Sequence variants of a nanobody directed at quinol monooxygenase

The target is quinol monooxygenase: MIYVVATLSVKPEARAELMEAAKACIAETRKEAGNIAYDLHESVTDPTRMVFVEQWENAEALVPHRTQEHMKTFGRVAVKCFSAPPKIEIITPADVVVR

The starting nanobody, numbered sequentially along its chain, is: EVQLVESGGGLVQPGRSLTLSCAASGFNIEGEVMTWYRQAPGKQRELVAFILFDEIFYADSVKGRFTISRDNAKNSIYLQMNSLRPEDTALYYCAAAVTRLVEPTSNNVYWGQGTQVTVSS

All structures and outcomes are computed predictions, with no laboratory measurement behind them.

The first variant, F57P, replaces a CDR2 phenylalanine that grazes the target's Val79, Phe82 and Ser83. With F57P installed, the nanobody is predicted to be a poorer binder than the start, which remains the working design. No reliable pose emerges, possibly because proline constrains the backbone and removes its amide hydrogen.

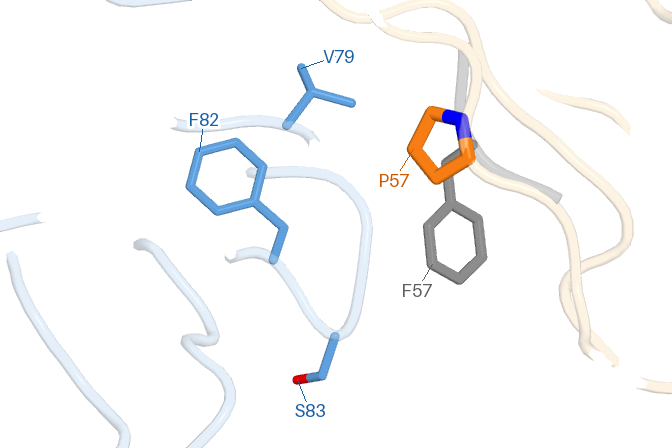
F57P overlaid on the earlier pose, with the old side chain gray, the new one orange and target residues Val79, Phe82 and Ser83 blue. The close-ups each come from a single predicted structure, whose polar contacts are dashed; only those that persist from model to model count as bonds in the text.

E55D shortens a CDR2 glutamate lying against Gly75, Arg76 and Val79 of a target helix. In the modelled complex, this variant binds less favorably than the working design. Its placement is uncertain, but since the charge is preserved, the reach of glutamate probably matters.

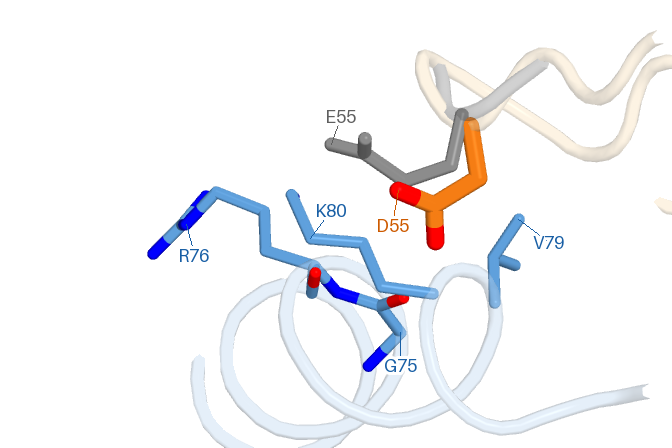
E55D overlaid on the earlier pose, with target Gly75, Arg76, Val79 and Lys80.

F50M+F57D removes two CDR2 rings: Phe50, which rests on target Phe82, Ala84 and Pro85, and the lightly engaged Phe57. This form is expected to grip the target less tightly. It has no dependable pose, and although lost aromatic packing is a plausible cause, neither mutation can be singled out.

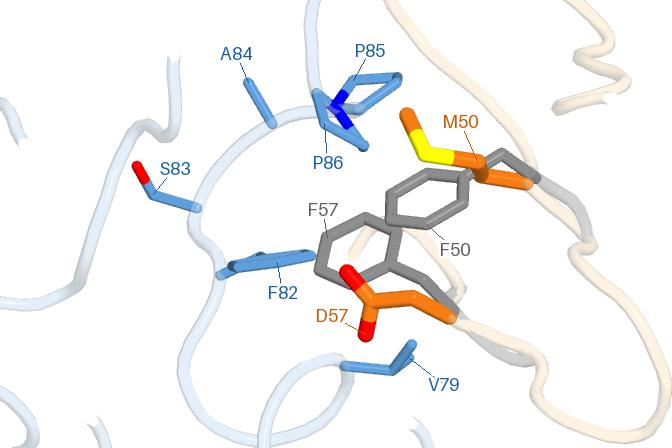
F50M+F57D overlaid on the earlier pose, with target Val79 and Phe82 through Pro86.

F53S exchanges the CDR2 ring that contacts target Met71 for serine. Per the model, binding moves downward. The complex cannot be placed with confidence, and a small polar side chain presumably covers the helix less well than phenylalanine.

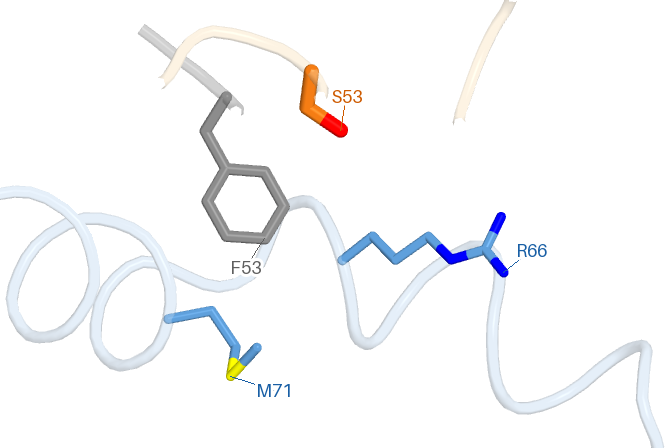
F53S with target Arg66 and Met71.

V33W+R100G alters two loops. In CDR1, Val33 only brushes target Pro85, Pro86 and Ile88, while in CDR3, Arg100 sits near target Arg66. The predicted consequence for complex formation is a large gain, and this variant becomes the working design. Trp33 packs against target Val79, Phe82, Pro85 and Pro86, and Gly100 skims Val63 and Arg66. Elsewhere, binder Glu32 forms a salt bridge with Arg66 and Glu30 meets target Thr67, while Phe53 leaves Met71. Filling a hydrophobic patch and relieving repulsion between arginines may both contribute.

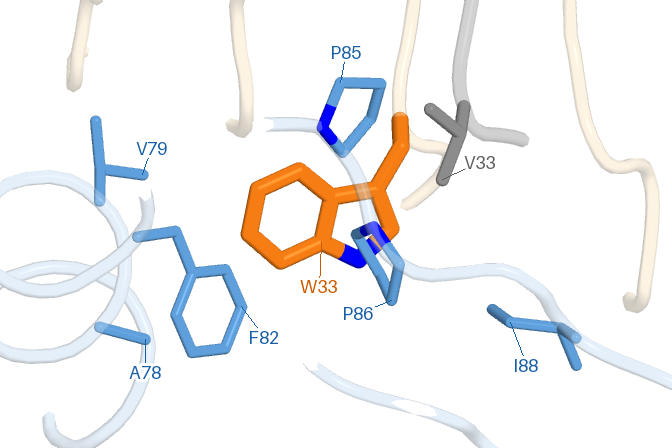
V33W with target Val79, Phe82, Pro85, Pro86 and Ile88.

A97I+V102T changes two CDR3 residues: Ala97, which has no steady target contact, and Val102, which grazes target Ala59, Glu60 and Val63. With both installed, the nanobody is predicted to be a far inferior binder. No trustworthy pose results, and the sparse original contacts do not explain so large a loss.

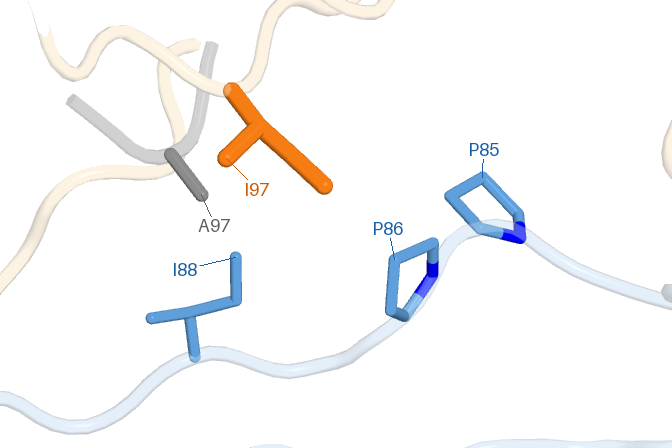
A97I with target Pro85, Pro86 and Ile88.

T99A trims a CDR3 threonine resting on Ile88 and Ile90 of a target strand. The modelled variant binds less favorably than the working design. Ala99 touches target Leu62 instead, and binder Asn108 loses its hydrogen bond to the Ile88 backbone. A looser hold on the strand seems to outweigh new contacts of binder Trp33 and Leu52 with target Ala78 and Gly75.

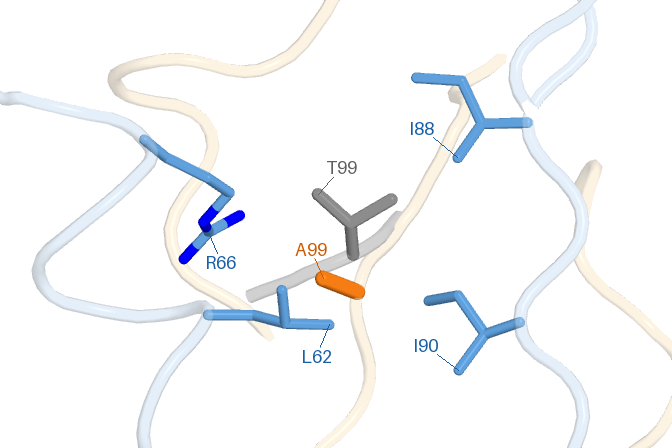
T99A with target Leu62, Arg66, Ile88 and Ile90.

W33F puts a smaller ring in place of the tryptophan spanning target Val79, Phe82, Pro85 and Pro86. This form is expected to grip about as tightly, and the working design keeps Trp33. Phe33 gives up Val79 but retains the other three contacts, which appear to be sufficient.

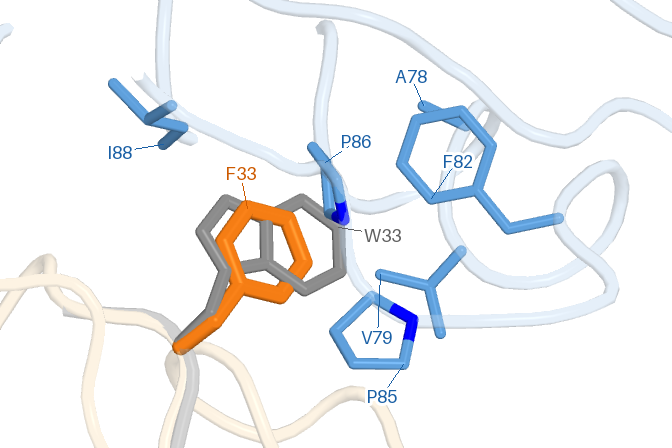
W33F with target Val79, Phe82, Pro85 and Pro86.

W33V returns the same tryptophan to the original valine, leaving Gly100 in place. Computed binding falls relative to the working design. Val33 packs only against target Pro86, and binder Leu47 loses target Ala84, although Phe50 gains Phe82. This comparison isolates a contribution from position 33, most likely the breadth of surface that an aromatic ring covers.

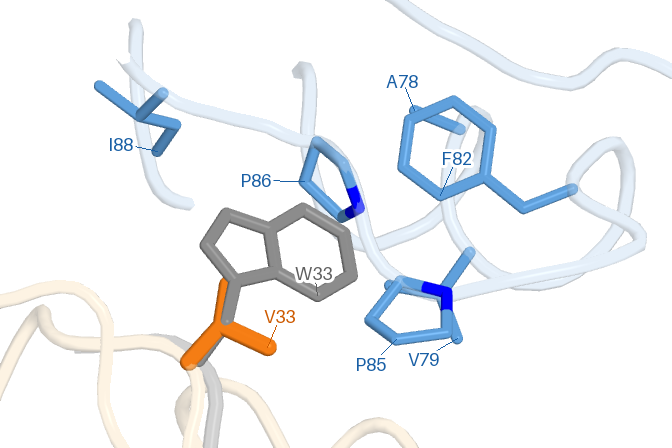
W33V with target Val79, Phe82, Pro85 and Pro86.

E30Y replaces the CDR1 glutamate lying against target Thr67. The predicted effect on complex formation is negligible, and the mutation is not retained. Tyr30 keeps Thr67 and adds target Lys72, while binder Asn108 reaches target Ile90, so additional contacts need not improve a design.

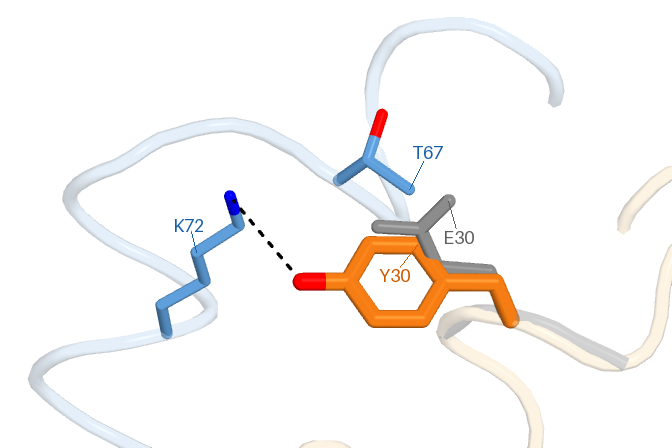
E30Y with target Thr67 and Lys72.

W33F+G100L combines the smaller ring on the Phe82 patch of the target with a leucine in place of the glycine that skims target Val63 and Arg66. With this pair installed, the nanobody is predicted to be an inferior binder. Phe33 keeps its three contacts, Leu100 presses on Val63 and Arg66, and binder Phe53 loses target Thr67. Because W33F alone is neutral, the leucine is the likelier cause, perhaps through crowding or lost loop flexibility.

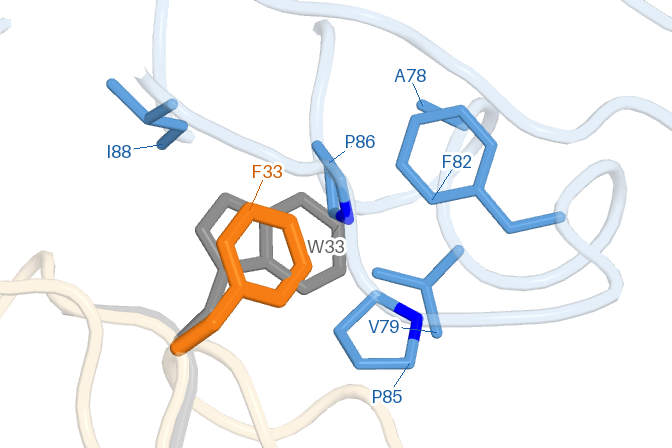
W33F with target Ala78, Val79, Phe82, Pro85 and Pro86.

F53D substitutes an acid for the ring that now rests on target Thr67 and Lys72. In the computed complex, this variant binds far less favorably than the working design. It yields no reliable pose. As with serine, lost nonpolar surface is the probable reason, and a negative charge near Lys72 apparently does not compensate.

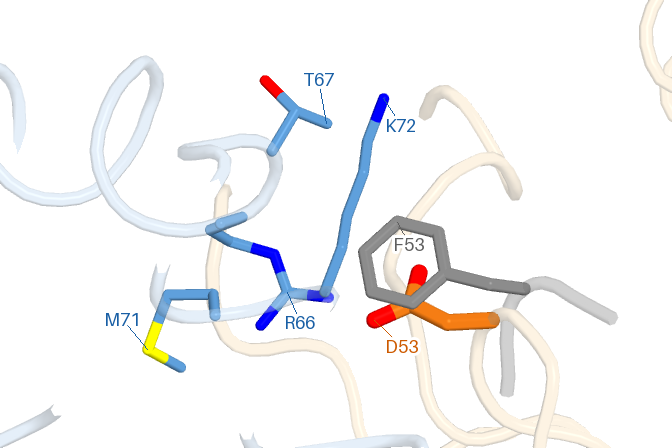
F53D overlaid on the earlier pose, with target Arg66, Thr67, Met71 and Lys72.

E30D+A97S shortens the glutamate on target Thr67 and adds a hydroxyl to binder Ala97, which lacks a steady partner. This form is expected to hold the target about as tightly, and the working design is unchanged. Asp30 makes a backbone hydrogen bond with target Arg66, and Ser97 just reaches target Ile88. Both modest changes seem tolerated, although opposing effects could cancel.

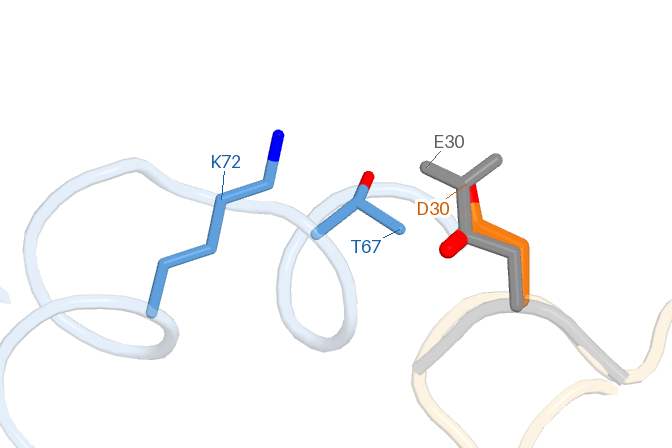
E30D with target Thr67 and Lys72.

F57N replaces the CDR2 phenylalanine that, in the working design, leans on target Ser83. Per the model, binding moves upward, and F57N is carried forward. Asn57 forms hydrogen bonds to the backbone of target Val79 and Phe82, and binder Phe50 gains packing against Phe82 and Ser83. Backbone groups at the end of a helix often lack partners, which may explain why a small amide suits this site better than a ring or proline.

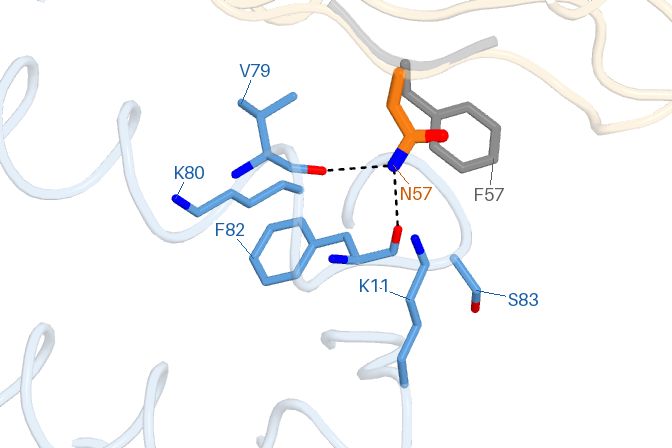
F57N with target Lys11, Val79, Lys80, Phe82 and Ser83.

I56G removes the neighboring CDR2 side chain, at a position in only glancing contact with target Val79. The predicted consequence is a gain in binding, and the mutation joins the working design. Gly56 is no more engaged, but the surrounding contacts shift. Binder Leu52 moves from target Val79 to Gly75, Phe53 trades Thr67 for Met71, and binder Asp54 meets target Arg76, while Pro104 in CDR3 leaves target Ala59. Glycine may let CDR2 settle more comfortably along the helix.

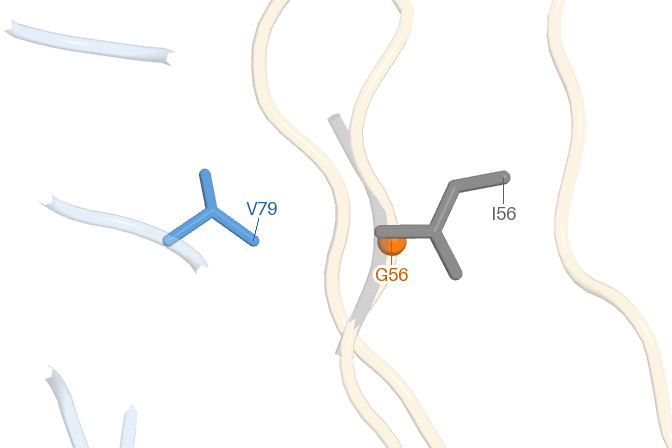
I56G with target Val79.

T99K lengthens the CDR3 residue that sits on target Ile88 and Ile90. With T99K installed, the nanobody is predicted to be an equivalent binder, so Thr99 stays. Unlike alanine, Lys99 keeps both isoleucines, and it adds target Val4 and Leu62 along with a salt bridge to target Glu54. The cost of desolvating and ordering a lysine may offset these additions.

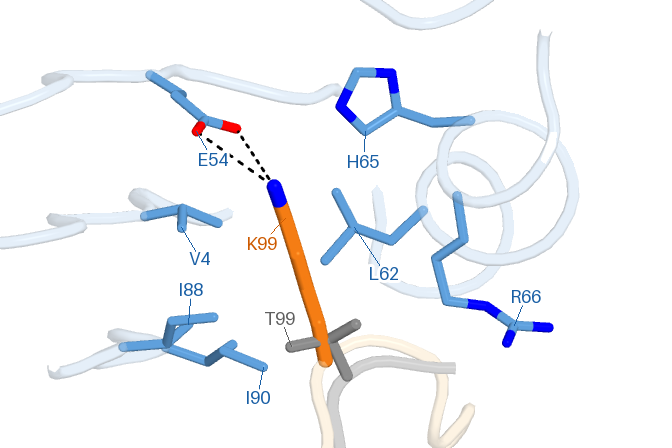
T99K with target Val4, Glu54, Leu62, Ile88 and Ile90.

F50V+G100H shrinks Phe50, which now covers target Val79 and Phe82 through Pro85, and enlarges the glycine beside target Val63 and Arg66. This form is expected to grip far less tightly and is set aside. Val50 merely grazes Val79 and Pro85, while His100 packs against Val63 and Arg66. Binder Asn57 loses its bond to Phe82 and Leu47 loses Ala84, although Trp33 and Leu52 gain target Ala78 and Val79. Lost aromatic packing and added bulk at position 100 could each be responsible.

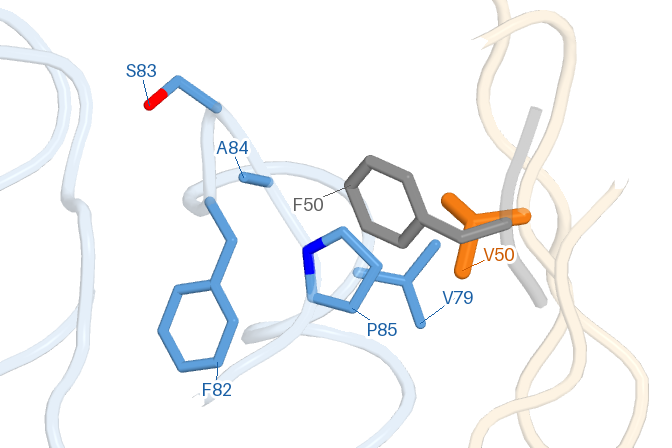
F50V with target Val79, Phe82, Ser83, Ala84 and Pro85.

The best design overall is V33W+I56G+F57N+R100G, which has a confidently modelled interface and is predicted to bind far better than the start.

Its sequence is: EVQLVESGGGLVQPGRSLTLSCAASGFNIEGEWMTWYRQAPGKQRELVAFILFDEGNYADSVKGRFTISRDNAKNSIYLQMNSLRPEDTALYYCAAAVTGLVEPTSNNVYWGQGTQVTVSS

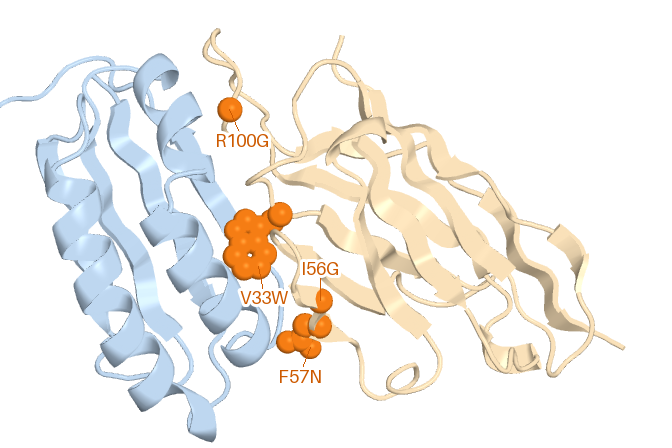
The final complex, with the target pale blue, the binder pale orange and side chains that differ from the start as orange spheres.

For this target, the predictions favor aromatic cover of the nonpolar surface running from Val79 to Pro86. Tryptophan or phenylalanine at binder position 33 supplies it, alongside Phe50 and framework Leu47, although the evidence for Phe50 comes only from paired mutations. Along the adjoining target helix, they favor a CDR2 with a hydrophobic ring at 53, glutamate rather than aspartate at 55, glycine at 56 and an asparagine at 57 that bonds to the target backbone. Binder Asp54 and Glu32 form salt bridges with target Arg76 and Arg66, respectively.

In CDR3, the predictions favor a residue at 99 that reaches target Ile88 and Ile90, as threonine and lysine do, together with the hydrogen bond from Asn108 and a glycine at 100. Position 30 in CDR1 is comparatively permissive. They disfavor valine at 33, small polar residues at 53, proline at 57, alanine at 99 and the A97I+V102T pair. On less direct evidence, they also weigh against bulk or positive charge at 100, beside the target's Arg66.